A tyrosine on a loop marks the site considered here on a HutD family protein. It shares the surface with a loop leucine and a pair of glycines, and with strands that present a histidine, a proline and a glutamate. All statements about binding here rest on computed structures and computed assessments of the interface, not on experiments.

Target sequence: MIRYLPASARVPQPWKNGGGVTREIAVSPPGASMTDFDWRISMATVDIAGPFSAFEGIDRHLTVLEGYLHLTVDGYAHPLQAEQGLAFAGDVPAQGEPLGGPVTDLNVMTQRGRFMATVTVVAPQARLTPFAGATVLLACAPTVVCSHKFNIYDALWLDDWPTDGAVNGAGKLIRIDILSV

Starting binder sequence: MDPEEWFDELRELFKILDQLMAEYEKKHGKISPEERKKLVDFIVEQHEKGKSIEQIKKLLEKIFKK

Predicted starting complex, target first:
């Protein structure tokens, strides 16, 4: 199955502390809540330094899409800028400080011990290698992927690969592969 | 470079940027968020090239000079 996930359809969820906004890109199973998802992909804008919510039994991968983030996980600092990311346990203390302005980041959450995620940057004009699990492709610039026209931050969810899948366009993608383990 | 040193230097540079912007905006209109972002990206670029805080401050002062 191929699902087109336009950025324009996302519902903003402001944080209780006023420090940012989260928009869900995809969740499995579709329509799953924050308490019963298998995996979840979201995009957030971080305006103010502060702690991230903790999620028991969840593994996270955070990737910076725009801006400069001082990410602290379990007391250890990780400087991140665009296209850089970090995998970390979602149930340890974590906090983020945007430097020089707001940060836009991508979050992939998986149930520990049940799912694993990898997040990679795909160069323009790359040929996409099929994956046995779920794949979500996020456009970082206008492009065409598998015959779909993408605006910035539109996404495509692939459970079954087309036989001739390819990236056609100038833009980079973020590729998220999720495998049940 | 040590991650904390990298953050400390950029944090200082962004404070310098905000001070220079504030002085500029007293005499001129507000700098748009898009224009500010270009200045932020410029600062990071110069820092990654190995320029010192003082060197980058001087570059910023030239940009804001009237």
């Amino acid at each position: 199955m191929i699902r087109y996930l336009p950025a324009s359809a996302r519902v903003p969820q402001p944080w209780k502390n006023g420090g940012g906004v989260t928009r869900e890109i995809a969740v499995s199973p579709p329509g799953a809540s924050m308490t019963d998802f298998d995996w979840r992909i979201s995009m957030a804008t971080v305006d103010i330094a502060g702690p991230f919510s903790a999620f028991e039994g969840i593994d996270r991968h955070l990737t910076v899409l725009e801006g400069y983030l001082h990410l602290t996980v379990d007391g250890y600092a990780h400087p991140l800028q665009a296209e850089q990311g970090l995998a970390f346990a979602g149930d340890v203390p974590a906090q983020g400080e945007p430097l020089g302005g707001p940060v836009t980041d991508l979050n992939v959450m998986t149930q520990r011990g049940r799912f694993m995620a990898t997040v990679t940057v795909v160069a323009p004009q790359a040929r996409l290698t099929p994956f046995a699990g779920a794949t979500v492709l996020l456009a970082c610039a206008p492009t065409v992927v598998c015959s779909h026209k993408f605006n910035i931050y539109d996404a495509l969810w692939l459970d079954d690969w087309p036989t001739d899948g390819a990236v056609n366009g100038a833009g980079k993608l973020i590729r998220i592969d999720i495998l049940s383990v | 470079m040590d991650p904390e040193e990298w953050f400390d230097e950029l944090r200082e540079l962004f404070k310098i940027l905000d001070q220079l912007m504030a002085e500029y905006e007293k005499k001129h209109g507000k700098i748009s968020p898009e224009e500010r972002k270009k200045l932020v990206d410029f600062i990071v670029e110069q820092h990654e090239k190995g320029k010192s805080i003082e060197q980058i401050k001087k570059l910023l002062e030239k940009i804001f000079k009237k």

The binder is a helical miniprotein of 66 residues, so every residue numbered 68 or higher belongs to the target. On helix 1, P3, W6, F7 and F14 together cover target H70, P79, L99 and G100, while E4 hydrogen-bonds to H70 and R11 forms a salt bridge with E97. On helix 2, R36 bonds to the backbone of G100, V40, D41 and V44 meet Y68, and E48 bonds to Q81. Each design is made from, and compared with, the best one so far, called the parent.

R11N gives a far poorer predicted binder. The arginine on helix 1 pairs with target E97, whereas asparagine is neutral and much shorter, and the mutant cannot be placed on the target with confidence. Loss of both charge and reach is the likely cause. R11 is retained.

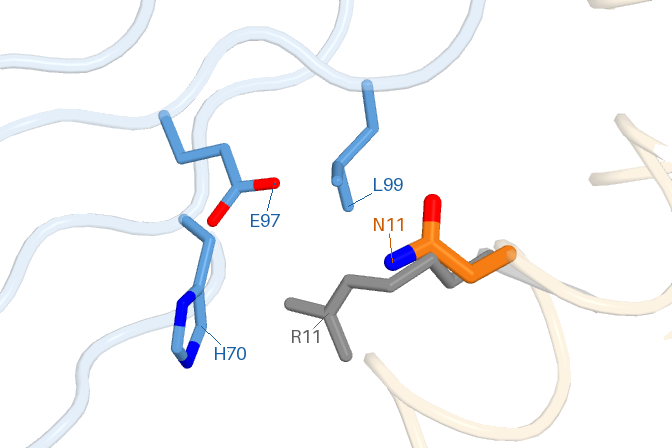
R11N beside target H70, E97 and L99, with the old side chain in gray, the new one in orange and target residues in blue. Here and below, any dashes link polar atoms that lie close in one sampled model; the text counts only contacts that most of the models share.

E23K leaves predicted binding about the same and is not adopted. Neither side chain makes a lasting contact with the target from this part of helix 1, which probably explains why reversing the charge is tolerated.

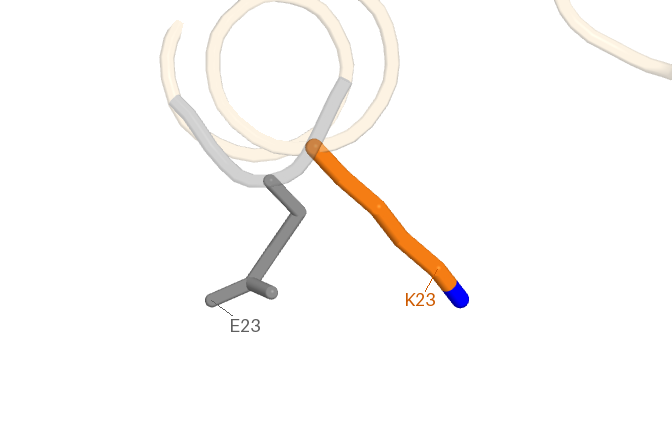
E23K, with no target residue close enough to draw.

With R36P, the design is a much poorer predicted binder and is discarded. In the parent, R36 on helix 2 hydrogen-bonds to the backbone of target G100; with proline, no reliable binding mode emerges. Proline cannot donate that bond and may also distort the helix, and this design does not separate the two effects.

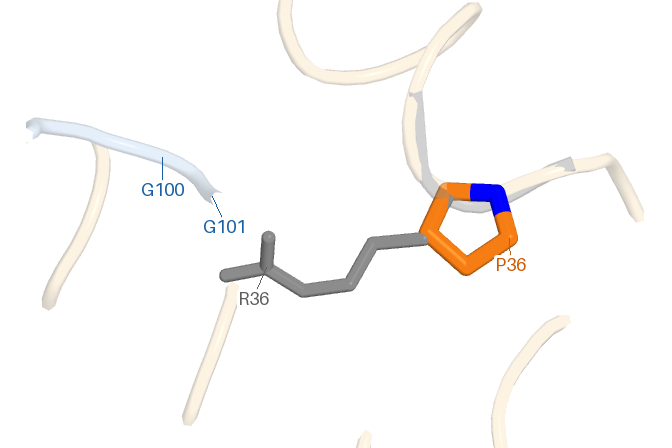
R36P next to target G100 and G101.

F7Y is neither a better nor a poorer predicted binder. The ring on helix 1 still rests on target H70 and L99, and the tyrosine adds packing and a hydrogen bond to E97. The new bond may only repay the cost of drawing polar groups out of water. The parent keeps F7.

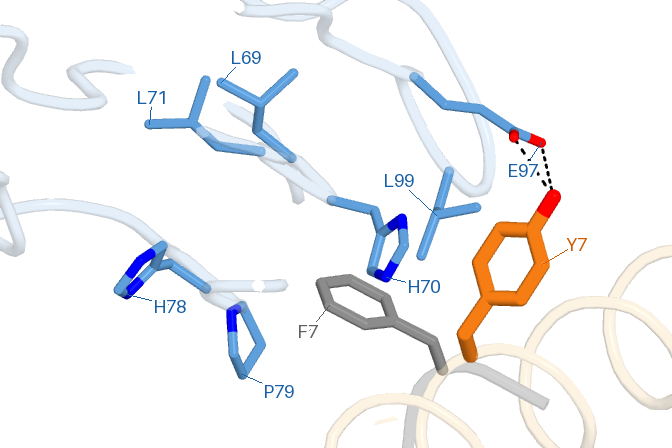
F7Y among target residues including H70, P79, E97 and L99.

P3M makes no appreciable difference to predicted binding. Near the start of helix 1, methionine lies against target P79 as proline does, and binder R11 gains a hydrogen bond to H70. The longer side chain finds no new partner, and the mutation is not kept.

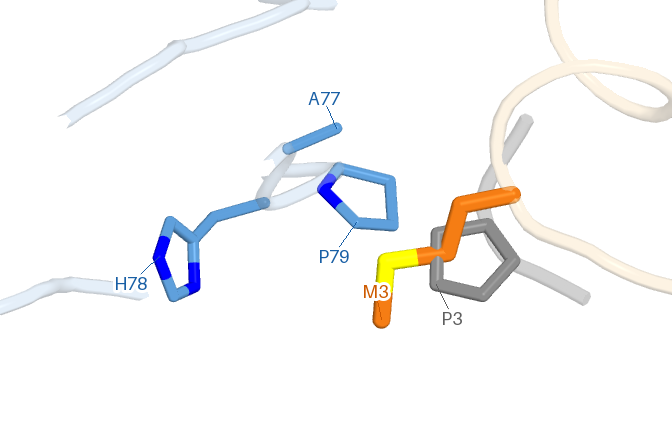
P3M beside target A77, H78 and P79.

F64L is likewise predicted to bind about as well as the parent, and is set aside. The position lies on helix 3, where neither the ring nor the smaller leucine steadily engages the target.

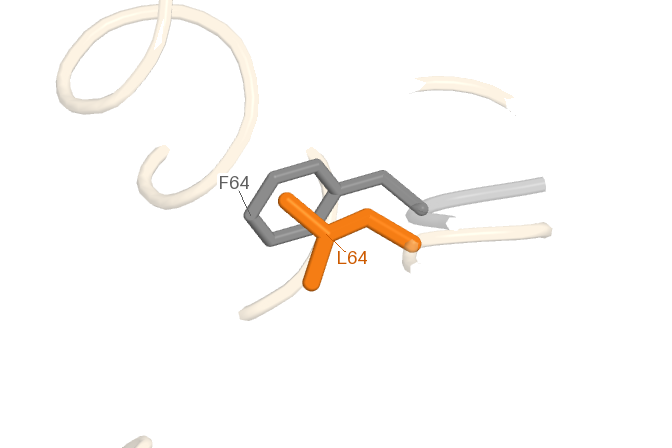
F64L, with no target residue in drawing range.

F7W yields a comparable predicted binder. The larger ring keeps target H70 and L99 and extends to Y68, L69 and P79, while binder R11 gains a bond to H70 and packing against L99. However, P3 and W6 both lose contact with P79, so gains and losses may cancel. The starting design remains the parent.

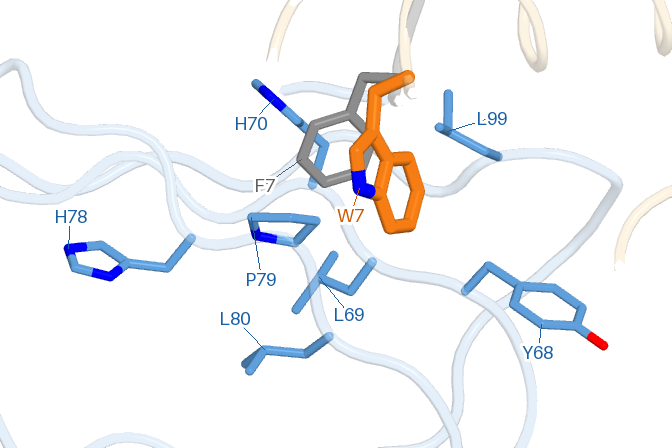
F7W among target residues including Y68, L69, H70, P79 and L99.

W6F produces a far better predicted binder and becomes the parent. Tryptophan at this helix 1 position lies on target P79 and L99, whereas phenylalanine meets Y68. Binder F7 now also reaches Y68 and L80, and E4 packs against H70. Helix 2 gives ground, as V40 leaves Y68 and the hydrogen bonds from D41 to Y68 and from E48 to Q81 disappear. The smaller ring plausibly lets helix 1 settle more snugly, outweighing those losses.

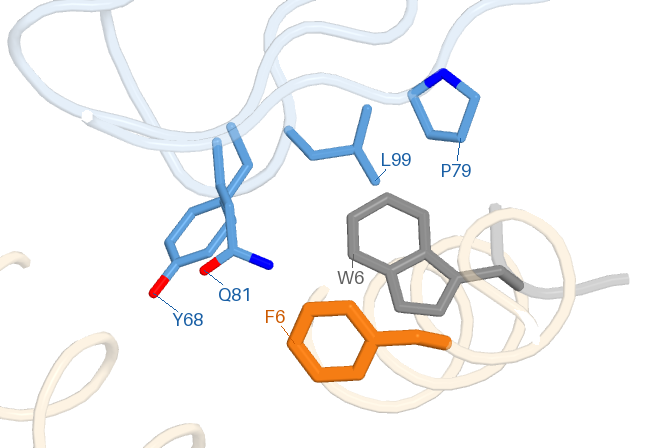
W6F with target Y68, P79, Q81 and L99.

E34A, made on the W6F parent, has essentially no effect on predicted binding and is not carried forward. Neither glutamate nor alanine holds a contact with the target at this helix 2 position, so the charge appears dispensable.

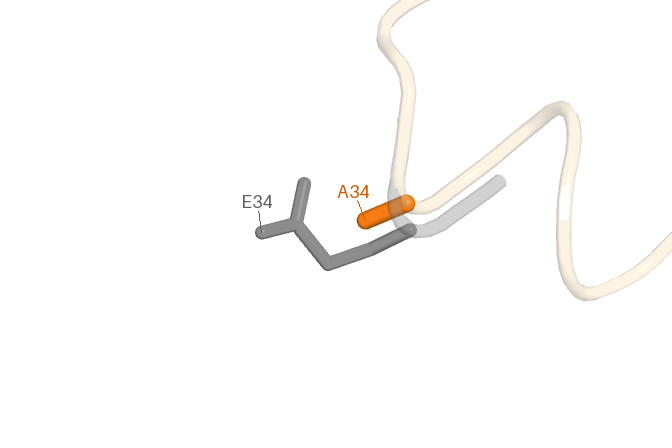
E34A, with no target residue near enough to show.

R11K is a far poorer predicted binder. Lysine preserves both the salt bridge to target E97 and the contact with L99 that arginine makes in this parent, although binder F6 loses Y68. The broad, flat guanidinium group may position helix 1 in a way that an amine cannot, but the contacts do not fully explain so large a drop. Arginine stays.

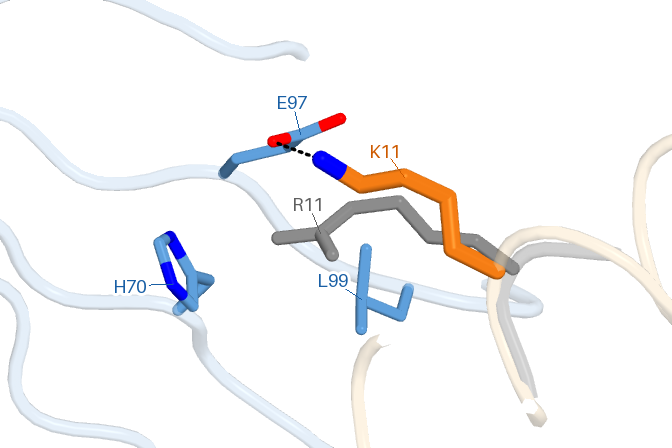
R11K near target H70, E97 and L99.

P3I makes the design a much poorer predicted binder and is rejected. Isoleucine keeps target P79 and adds A77, but E4 stops packing against H70, and F6 and F7 both leave Y68. Meanwhile V40 and D41 return to Y68, and E48 to Q81. This largely reverses the rearrangement seen with W6F, suggesting that the branched side chain unseats helix 1. The neutral P3M result comes from the starting design, which has yet to adopt that arrangement.

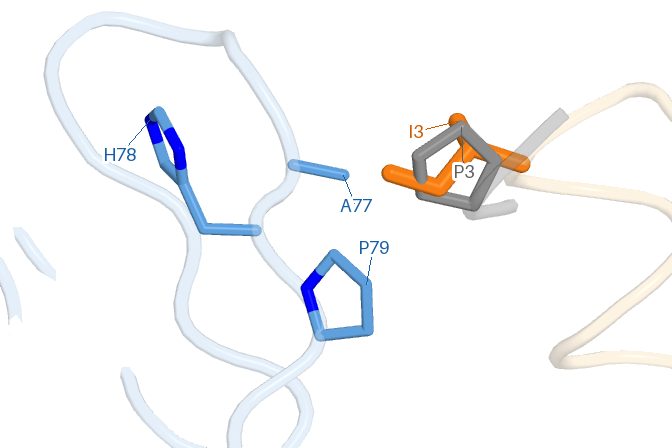
P3I beside target A77, H78 and P79, with the old binder superimposed on the new pose.

E4D also gives a far poorer predicted binder. Glutamate on helix 1 both hydrogen-bonds to and leans against target H70, whereas aspartate only grazes P79. The charge is unchanged, so the missing methylene probably leaves the carboxylate short of the histidine. E4 is retained.

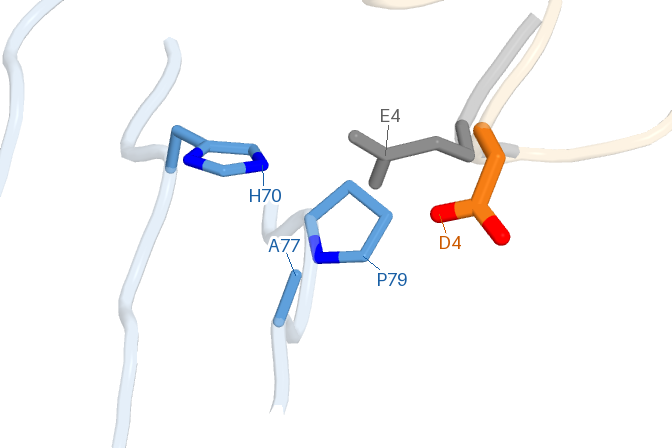
E4D with target H70, A77 and P79.

With E61K, predicted binding stays level and the parent is unchanged. This helix 3 position has no persistent target contact with either charge. Binder V40 loses its contact with target G100, apparently at little cost.

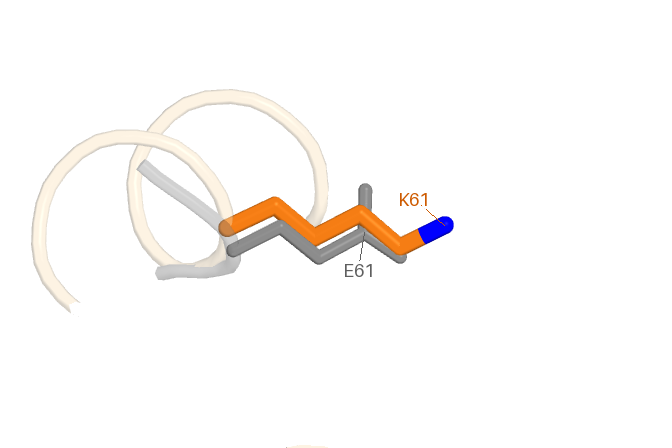
E61K, with no target residue close enough to appear.

R36A is a much poorer predicted binder and is dropped. Alanine has no side-chain donor for the backbone of target G100, and the modelled complex becomes uncertain. Because alanine suits a helix well, the loss of arginine itself is the simplest explanation for both this result and that of R36P.

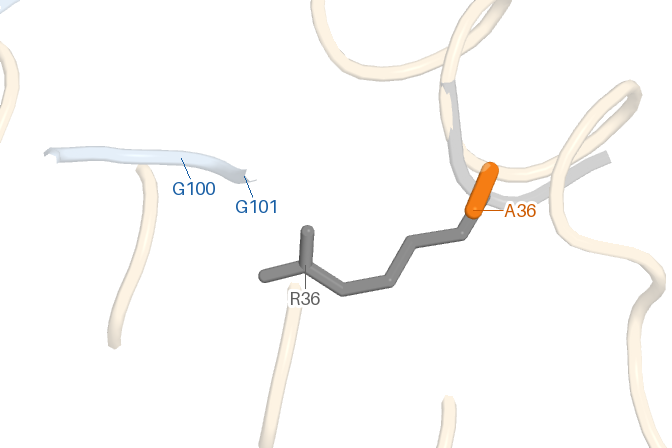
R36A beside target G100 and G101.

F6D results in a far poorer predicted binder, so F6 stays. The ring that meets target Y68 gives way to a short, charged side chain, and the binder has no dependable placement. A carboxylate is probably costly beside this largely nonpolar patch, and aspartate also tends to weaken helices. Reduced size alone is evidently not enough here.

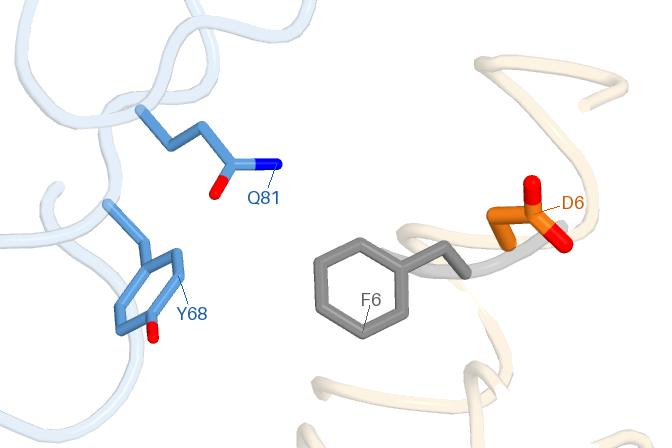
F6D near target Y68 and Q81.

V44G gives a better predicted binder, making W6F+V44G the parent. Valine on helix 2 presses against target Y68, which glycine only brushes. Binder F14 now reaches Y68 and E4 gains P79, while F6 leaves Y68 and V40 leaves G100. Glycine usually destabilizes a helix, but removing the valine may give the tyrosine room to sit against helix 1.

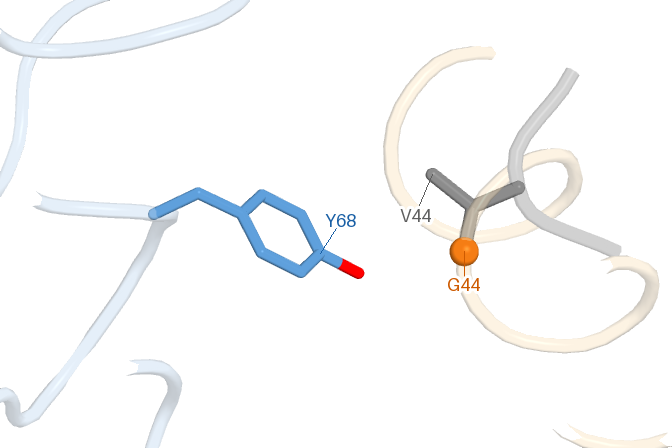
V44G next to target Y68.

On this parent, E4Q is a poorer predicted binder and is not kept. Glutamine retains the hydrogen bond to target H70 and the contact with P79, but no longer packs against the histidine. The penalty is milder than that of E4D, albeit on a different parent, suggesting that length matters here and that the carboxylate contributes as well.

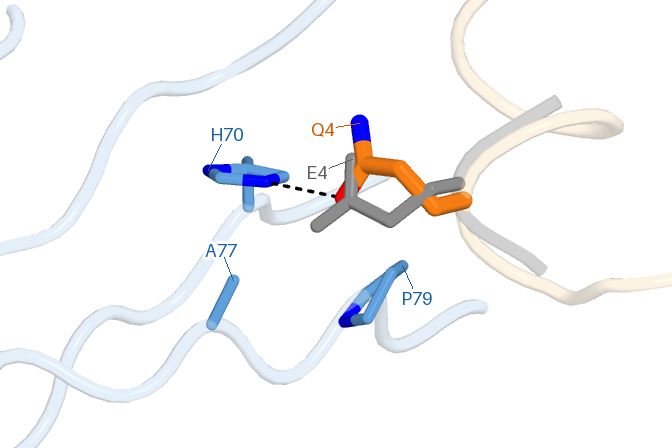
E4Q beside target H70, A77 and P79.

E48Q leaves predicted binding essentially unchanged and is not adopted. Glutamate and glutamine alike only skim target Q81 from helix 2, so there seems to be little interaction for the loss of charge to disturb.

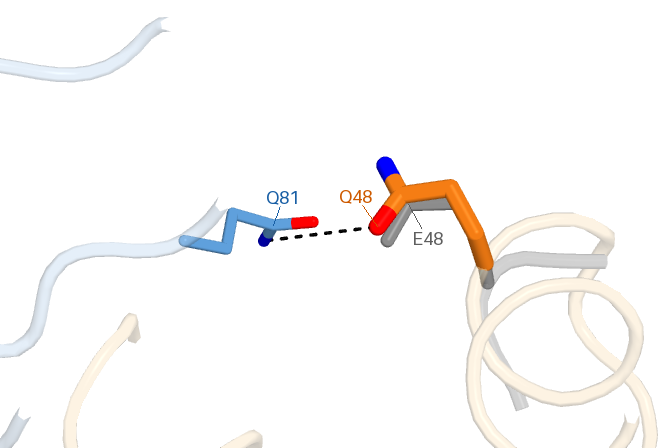
E48Q near target Q81.

The best design overall is W6F+V44G, a far better predicted binder than the starting design, with a confidently modelled interface.

Final binder sequence: MDPEEFFDELRELFKILDQLMAEYEKKHGKISPEERKKLVDFIGEQHEKGKSIEQIKKLLEKIFKK

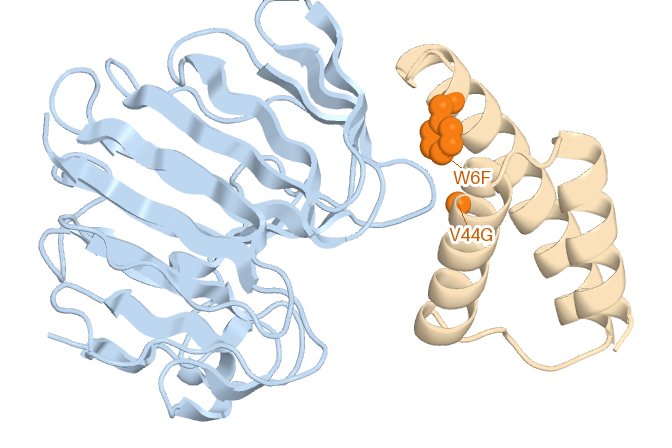
The whole final complex, with the target in pale blue, the binder in pale orange and the W6F+V44G positions as orange spheres.

The predictions favor a binder that lays helix 1 across the target's nonpolar patch. F7 is central, touching target Y68, L69, H70, P79, L80 and L99. P3 rests on P79, L10 on Y68, and F14 on Y68, L99 and G100. Larger rings at position 7 bring no gain in the starting design. Around this core, the favored polar residues are long ones: glutamate at position 4 for H70, arginine at 11 for E97 and L99, and arginine at 36 for the G100 backbone.

The predictions also favor limited bulk near target Y68, with phenylalanine at binder position 6 and glycine at 44, although neither is a main contact in the final model. They disfavor aspartate at 6, isoleucine at 3 and every replacement tried at 4, 11 and 36, even the conservative ones. The mutations tried at 23, 34, 48, 61 and 64, which have little or no contact with the target, leave predicted binding about where it is.